# Designing a minibinder against a bacterial pterin-4-alpha-carbinolamine dehydratase

An exposed strand edge offers backbone hydrogen bonds, but a binder also has to accommodate the side chains around it. On this target, a putative bacterial pterin-4-alpha-carbinolamine dehydratase, those are an awkward mix of greasy helical residues and flexible positive charges. Every structure and effect described here is computed, with designs judged at the predicted interface, and none is measured.

Target sequence: MSNLSDKKCIPCHDKSIRPLSSDKVSELLTEVRGWSIVPGGQKIEKQWIVKDFVTAVKFLNEITDVAEEEGHHPDILIENFNHVKVMFYTHNVGGLTENDFIMAAKVDKLFLWNR

Starting binder: RKRYRIPHGVAVDLYIKNGKAHVEVYEPDEDEPAWDYEYDKEQAGQPMLYEYEGNPIEIWANADNTVDITAEDEDGNRVTNTYTLDRDADDDDQ

This is the structural model for those sequences.
């Protein structure tokens, strides 16, 4: 029940949706290791080191599938050929929502390949 | 250096050489590492992500010369162990 990766994103067009409080953000960050607040407080990010560029692209494609399924999309950067950075935020509220943490948890599970 | 056994037959060598943390990943029965990575101190907290036969391995080099390794055991449980890095015995600068 408390596993974020099992939740579904809530449609972000609901006009009652507000950015999470800083206390709730801190709580949710404890559930997604390695994700941190980007300076400015409106985004979370994580960076992975993988073996090579092919693996980085494969990881990006896995992220694409989840983002399309949930309707909530990241900023993604591959740099230094094998470093993958992913950022989430909820654009229409100008900050973070539970959806951003749901997506972070789902991305963290993607490297379980074919599971 | 020490070699640690990870679930599903993977082994990891962990050591410090020339002041930097080194992680070498060996697949079963191989003489050479499948992946050899050298961390600078500024990279602490950026996990390495490796996979062998559908079994993920997440490796975190910490700033205090420890390494956390998370893997799934045979029952599918995510288990994290923390290891201390030792200086490589063959380091000719030591």
């Amino acid at each position: 029940m408390s596993n974020l990766s099992d939740k579904k994103c809530i449609p972000c067009h609901d006009k009652s949706i507000r950015p999470l409080s800083s206390d709730k953000v801190s709580e949710l960050l404890t559930e997604v290791r390695g994700w941190s607040i980007v300076p400015g407080g409106q985004k979370i990010e994580k960076q992975w080191i993988v073996k090579d560029f092919v693996t980085a692209v494969k990881f990006l494609n896995e992220i694409t599938d989840v983002a399309e399924e949930e309707g909530h999309h990241p900023d993604i950067l591959i740099e230094n050929f094998n470093h993958v950075k992913v950022m989430f935020y909820t654009h229409n509220v100008g900050g973070l929502t539970e959806n951003d943490f749901i997506m972070a948890a789902k991305v963290d599970k993607l490297f379980l390949w074919n599971r | 250096r020490k070699r640690y056994r990870i679930p599903h037959g993977v082994a990891v060598d962990l050591y410090i050489k020339n002041g930097k943390a080194h992680v070498e990943v060996y697949e079963p029965d191989e003489d050479e590492p499948a992946w050899d990575y050298e961390y600078d101190k500024e990279q602490a907290g950026q996990p390495m992500l490796y996979e062998y036969e559908g079994n993920p391995i997440e490796i975190w080099a910490n700033a205090d010369n420890t390494v956390d390794i998370t893997a799934e055991d045979e029952d599918g449980n995510r288990v994290t162990n923390t290891y201390t890095l030792d200086r490589d015995a063959d380091d000719d600068d030591q």

The 94-residue binder pairs its fifth strand with the backbone of target Ile49. Binder Leu49 lies against target Trp48, Val50, Phe59 and Phe111, while binder Asp68 forms a salt bridge with target Arg33. All changes are in the binder, and each design is compared with the template, meaning the best design so far.

## G45S+R78E

Gly45 in strand 5 has no steady target contact, and Arg78 in strand 8 grazes target Leu112. The design ranks better and becomes the template. Ser45 only brushes target Gly34 and Gln47, and Glu78 makes no lasting contact, so the contacts explain little. Swapping a positive charge for a negative one may suit this basic site.

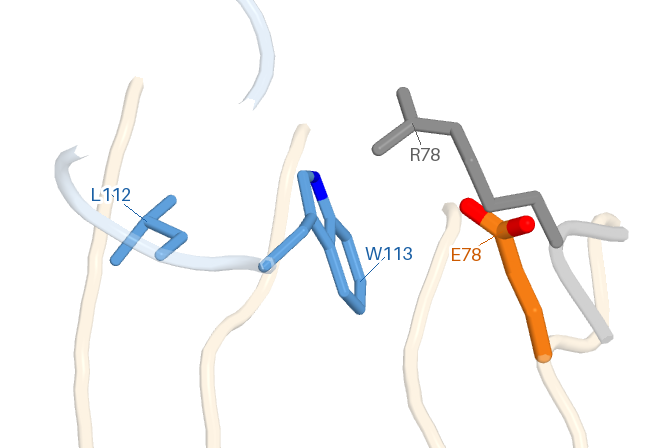
R78E near target Leu112 and Trp113, with the old side chain gray, the new one orange and target residues blue. Here and below, any dashes link polar atoms that lie close in one sampled model; the description keeps to bonds found in a majority of the models.

## M48W+P56M

Met48 in strand 5 rests on target Ile49, and Pro56 in strand 6 on target Leu112. This pair comes out far behind in the prediction. No reliable pose emerges. Tryptophan's bulk or the loss of proline's rigidity could be responsible.

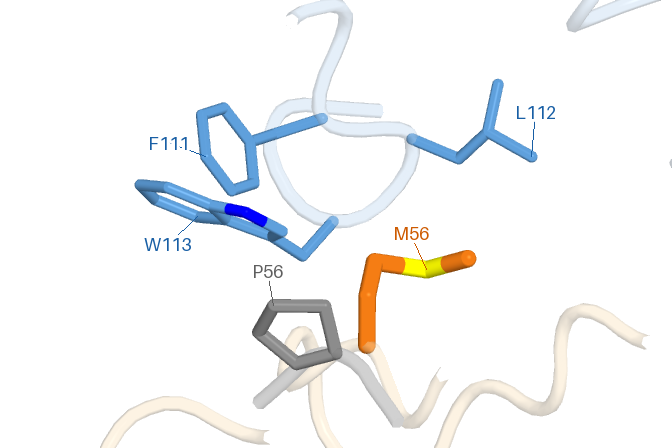
P56M beside target Phe111, Leu112 and Trp113.

## M48Q+D68E

Met48 contacts target Ile49, while Asp68 in strand 7 pairs with target Arg33. The changes are predicted to weaken binding greatly. Both new residues keep those contacts, but binder Tyr37 loses a hydrogen bond to target His83, and binder Tyr39 leaves target Ile49. A polar glutamine may be a poor neighbor for that isoleucine.

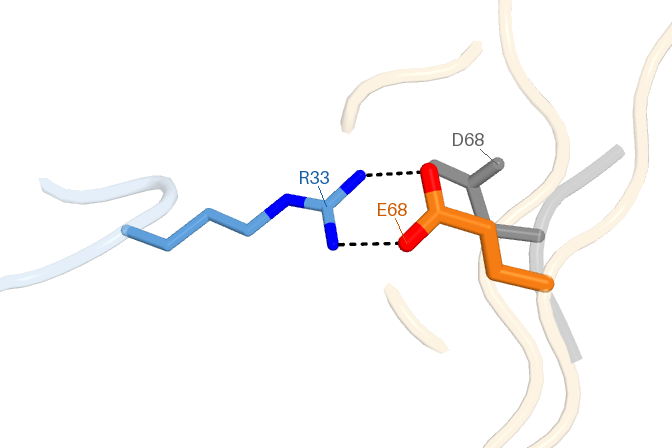
D68E with target Arg33.

## Y39F+P56K

Tyr39 in strand 4 lies against target Ile49, and Pro56 against target Leu112. The design ranks worse. Lys56 gains a salt bridge to target Glu62 and touches target Phe111, but Phe39 has no steady contact and binder Tyr37 loses its hydrogen bond. The new ion pair apparently does not cover the cost.

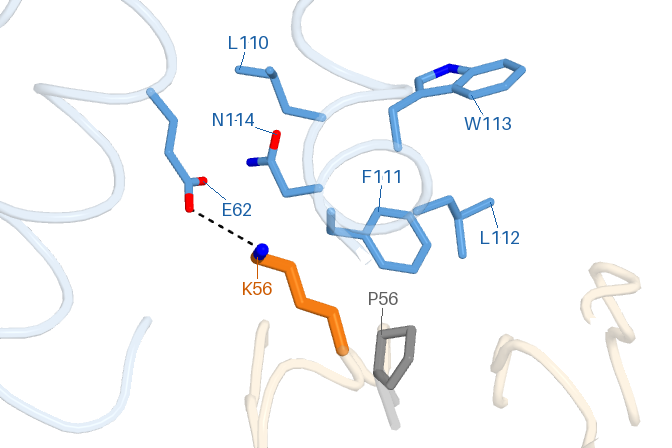
P56K among target Glu62, Phe111, Leu112 and Trp113.

## E72F

Glu72 in strand 7 has no consistent contact with the target. Phenylalanine here is predicted to strengthen binding, and it joins the template. The ring packs against target Leu112 and Trp113, probably covering exposed hydrophobic surface that a carboxylate cannot use. Binder Tyr50 and Glu51 also reach target Lys51 and Arg115, respectively, although the Tyr37 hydrogen bond and Tyr39 contact disappear.

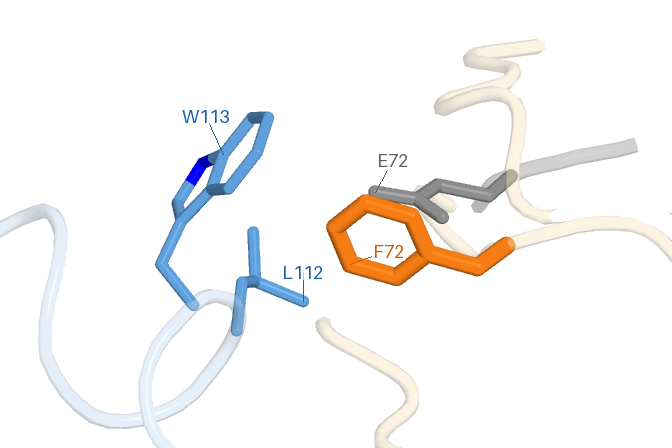
E72F beside target Leu112 and Trp113.

## E58Y+D68Y

Glu58 in strand 6 leans on target Leu112, and Asp68 holds the salt bridge to target Arg33. The double change ranks far worse. The complex has no dependable pose, plausibly because two large rings crowd the interface while the arginine loses its charged partner.

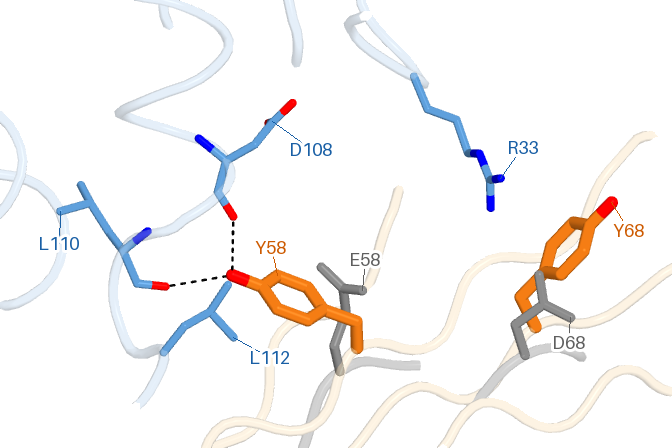
E58Y+D68Y near target Arg33, Asp108 and Leu112.

## P47S+W60F

Pro47 in strand 5 touches target Lys46 and Trp48 and bonds to the backbone of target Ile49. Trp60 in strand 6 covers target Arg33, Gly34 and Lys46. The design comes out ahead in the prediction, and both changes carry forward.

Ser47 retains the backbone bond and the Trp48 contact, and Phe60 still covers target Arg33 and Gly34. Neither touches target Lys46, and binder Asn62 loses a hydrogen bond to target Arg33. With no contacts gained, the benefit may come from a more relaxed strand or a better-fitting ring, but the two cannot be separated.

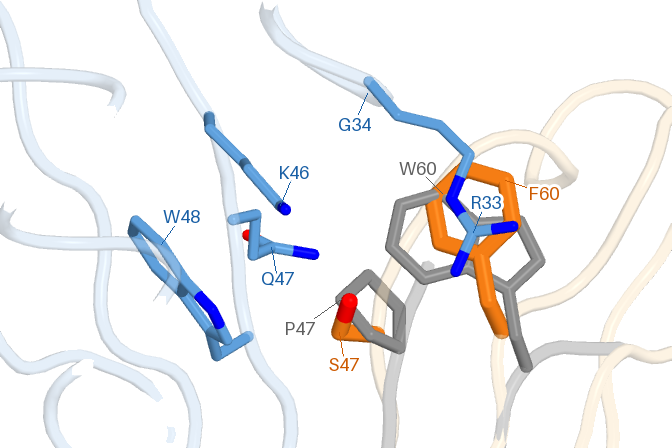
P47S+W60F with target Arg33, Gly34, Lys46 and Trp48.

## E51S

Glu51 in strand 5 packs against target Phe111 and forms a salt bridge with target Arg115. Serine alone puts the design far behind in the prediction. It hardly reaches Phe111, the bridge is gone, and binder Tyr50 and Phe72 lose target Lys51 and Trp113, respectively. Glutamate likely supplies both useful length and the matching charge.

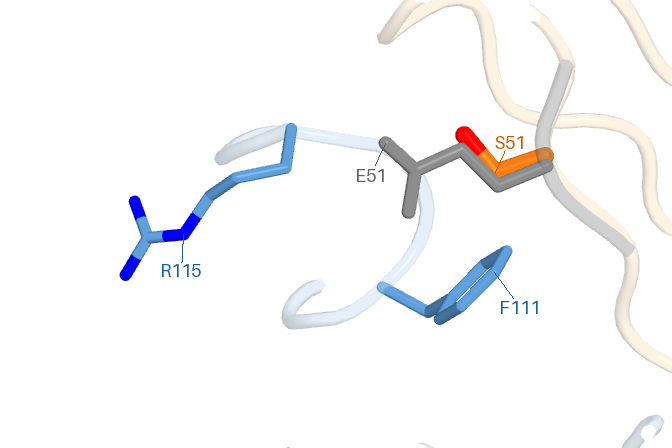
E51S near target Phe111 and Arg115.

## S47R+F72L

Ser47 touches target Trp48 and takes part in the strand pairing, while Phe72 covers target Leu112 and Trp113. This combination ranks far worse. Arg47 adds a hydrogen bond to the backbone of target Gln47 but brings positive charge close to target Lys46, and Leu72 makes no steady contact. The pose shifts and binder Glu51 loses its salt bridge. Repulsion and lost packing may both contribute.

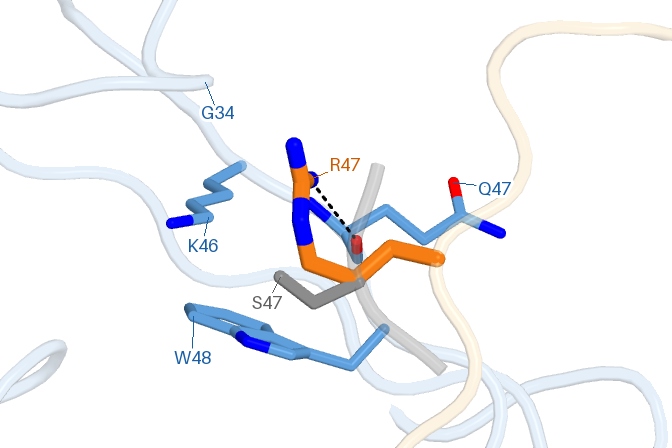
S47R beside target Lys46, Gln47 and Trp48.

## Y37H+S45E

In this template, Tyr37 in strand 4 touches target Ile49 and hydrogen-bonds to target His83, while Ser45 skims target Gly34. The ranking is essentially unchanged, so the template stays. His37 keeps the packing without the hydrogen bond, and Glu45 remains peripheral. New hydrogen bonds to the backbone of target Val50 and Lys51 may offset the loss.

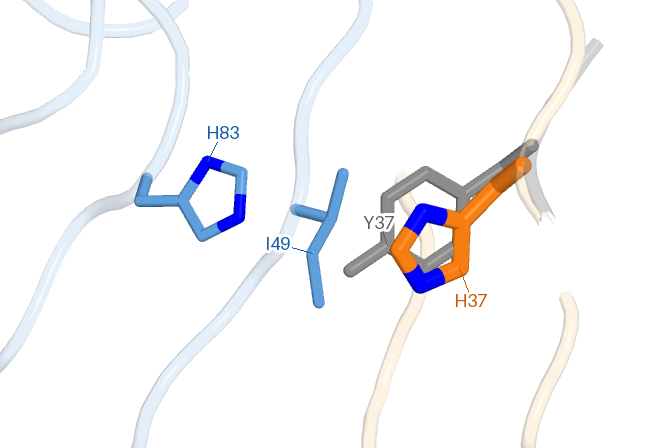
Y37H with target Ile49 and His83.

## L49I+Y50F

Binder Leu49 nestles among target Trp48, Val50, Phe59 and Phe111, and its strand neighbor Tyr50 touches target Lys51. The changes are predicted to weaken binding substantially. Phe50 keeps its contact, but the new isoleucine misses target Phe59, and binder Phe72 loses target Trp113. Isoleucine branches closer to the backbone and probably fills this pocket less deeply.

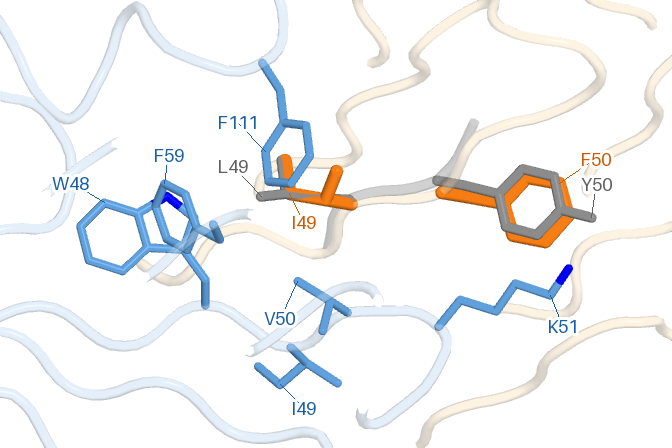
L49I+Y50F among target Trp48, Val50, Lys51, Phe59 and Phe111.

## F72Q

Phe72 lies across target Leu112 and Trp113. With glutamine there, the design ranks far worse. Gln72 hydrogen-bonds to the backbone of Leu112 but gives up the packing. This single change suggests that hydrophobic cover is worth much more here than a polar contact.

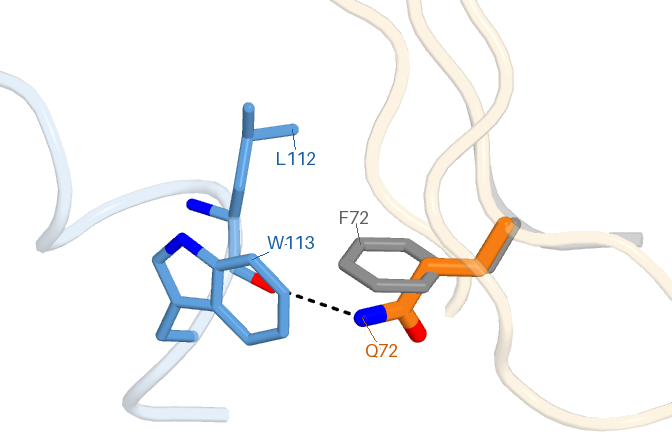
F72Q beside target Leu112 and Trp113.

## W35M+E78K

Trp35 in strand 4 spans target Ile49, Val50 and Lys51, and Glu78 now touches target Trp113. The pair comes out behind in the prediction. Met35 no longer reaches target Lys51, while Lys78 stays on Trp113. Packing around the target helix rearranges, and binder Glu51 loses its salt bridge. The narrower side chain or the charge reversal could be the cause.

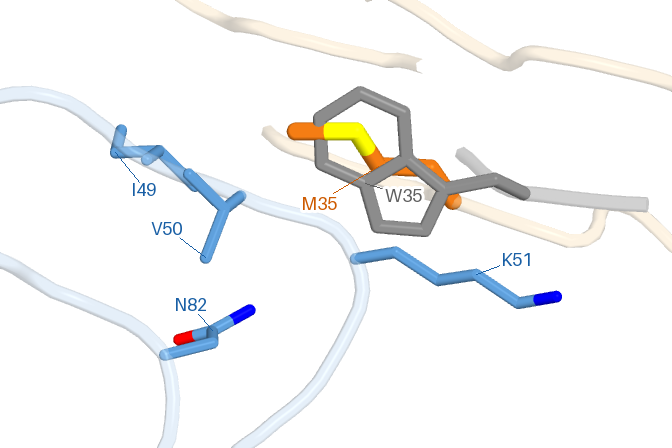
W35M near target Ile49, Val50 and Lys51.

## M48Q+F60R

Met48 now only grazes target Ile49, and Phe60 sits over target Arg33 and Gly34. The design ranks far worse. Its placement on the target is uncertain. An arginine facing Arg33 could be repelled, though M48Q has already appeared in another poorly ranked design.

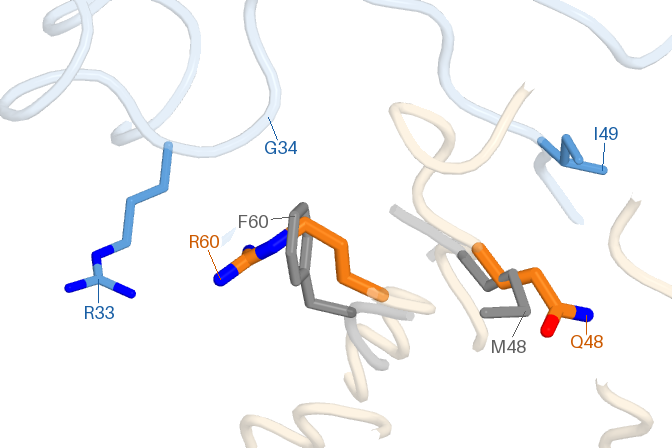
M48Q+F60R with target Arg33, Gly34 and Ile49.

## T70Y

Thr70 in strand 7 contacts target Leu112. Tyrosine is predicted to weaken binding sharply. It packs against and hydrogen-bonds to target Arg33 instead, and binder Glu58 trades target Leu112 for a salt bridge with target Lys46. The ring seems too large for threonine's place, and the new polar contacts do not appear to repay the lost packing.

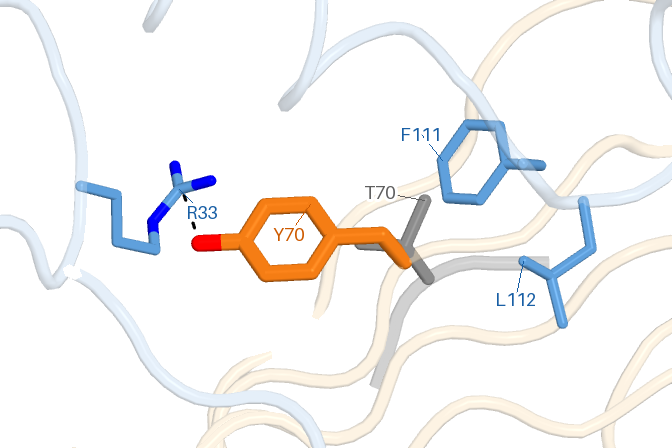
T70Y near target Arg33, Phe111 and Leu112.

## M48F+Y50F

Met48 brushes target Ile49, and Tyr50 rests on target Lys51. This design ranks worse. Phe48 packs on target Ile49, but binder Gln46 loses its own contact there, and Phe50 only skims target Lys51 and Phe111. The added ring may simply displace a neighbor.

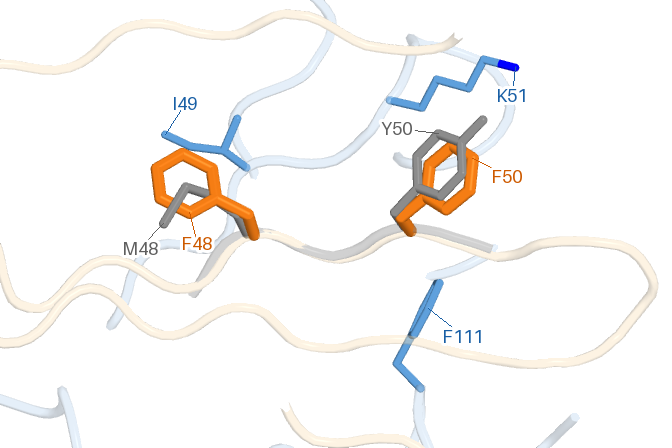
M48F+Y50F with target Ile49, Lys51 and Phe111.

## F60K+E78Q

Phe60 covers target Arg33 and Gly34, while Glu78 touches target Trp113. The result falls far behind in the prediction. No convincing pose is found. As with F60R, a positive side chain replaces a ring facing an arginine, a likely mismatch, although neither change is tested alone.

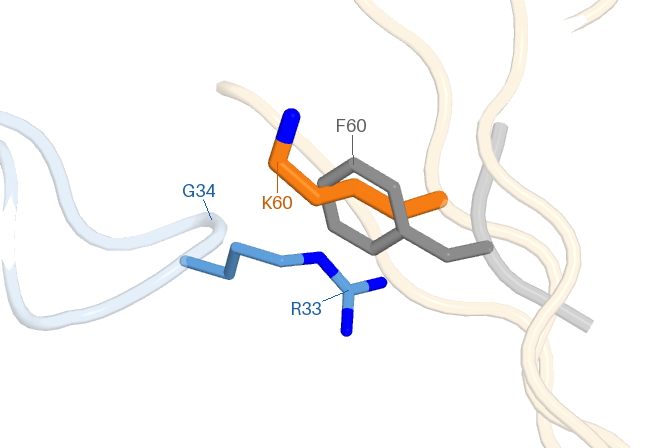
F60K beside target Arg33 and Gly34.

## D68E

Asp68 is the salt-bridge partner of target Arg33. Glutamate ranks about the same and is not carried forward. The bridge survives, with only binder Gln46 losing contact with target Ile49, so either acid length seems acceptable. That points to M48Q as the costly part of M48Q+D68E, albeit on an earlier template.

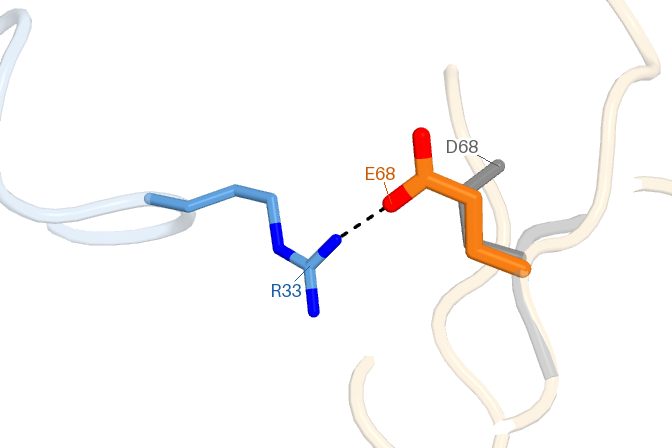
D68E facing target Arg33.

## L49I+E51Q

Binder Leu49 fills the pocket at target Trp48, Val50, Phe59 and Phe111, and binder Glu51 contacts target Phe111 and Arg115. Together the changes rank far worse. The isoleucine again misses Phe59, and this time Val50 too, while Gln51 has no steady contact. Shallower packing and the missing charge probably both matter.

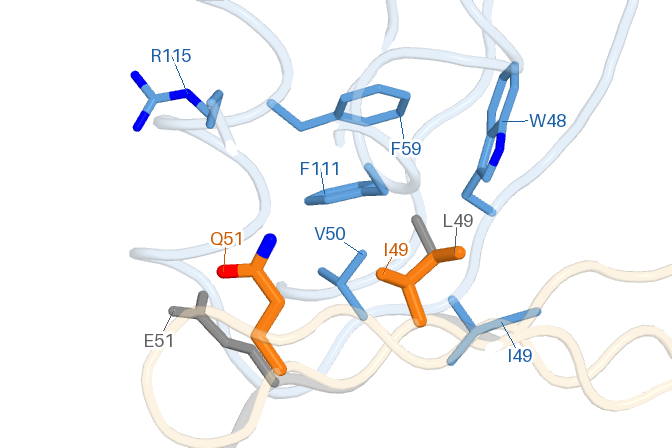
L49I+E51Q among target Trp48, Val50, Phe59, Phe111 and Arg115.

## What this target wants from a binder

The best design combines G45S+R78E, E72F and P47S+W60F. It ranks far better than the starting binder and has a confidently predicted interface.

Final binder: RKRYRIPHGVAVDLYIKNGKAHVEVYEPDEDEPAWDYEYDKEQASQSMLYEYEGNPIEIFANADNTVDITAFDEDGNEVTNTYTLDRDADDDDQ

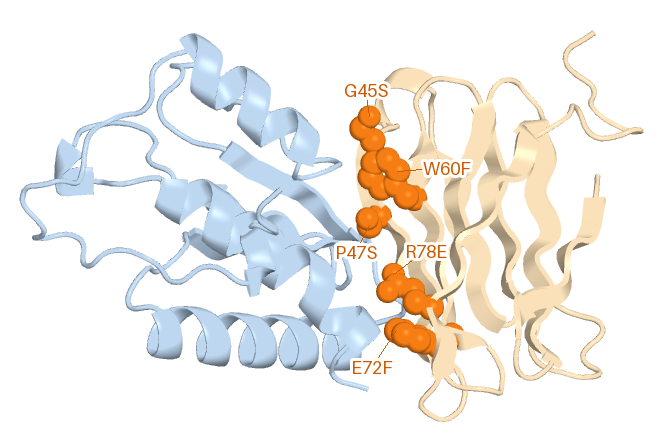
The final complex, with the target pale blue, the binder pale orange and side chains that differ from the start as orange spheres.

The predictions favor backbone pairing from binder positions 47 and 49 to target Ile49, with leucine at binder 49 reaching target Phe59. The clearest side-chain preferences come from single changes: phenylalanine at 72 over target Leu112 and Trp113, glutamate at 51 for target Arg115, and compact threonine rather than tyrosine at 70.

Around target Arg33, the favored designs have an aromatic ring at binder 60 and either acid at 68. Paired changes give weaker support for keeping binder Trp35, Ser47, Met48, Tyr50 and Pro56.

The predictions disfavor positive charge at binder 47 or 60, where it faces the target's basic residues, and isoleucine at 49. Above all, they disfavor trading hydrophobic packing on target Leu112 and Trp113 for an extra hydrogen bond or salt bridge.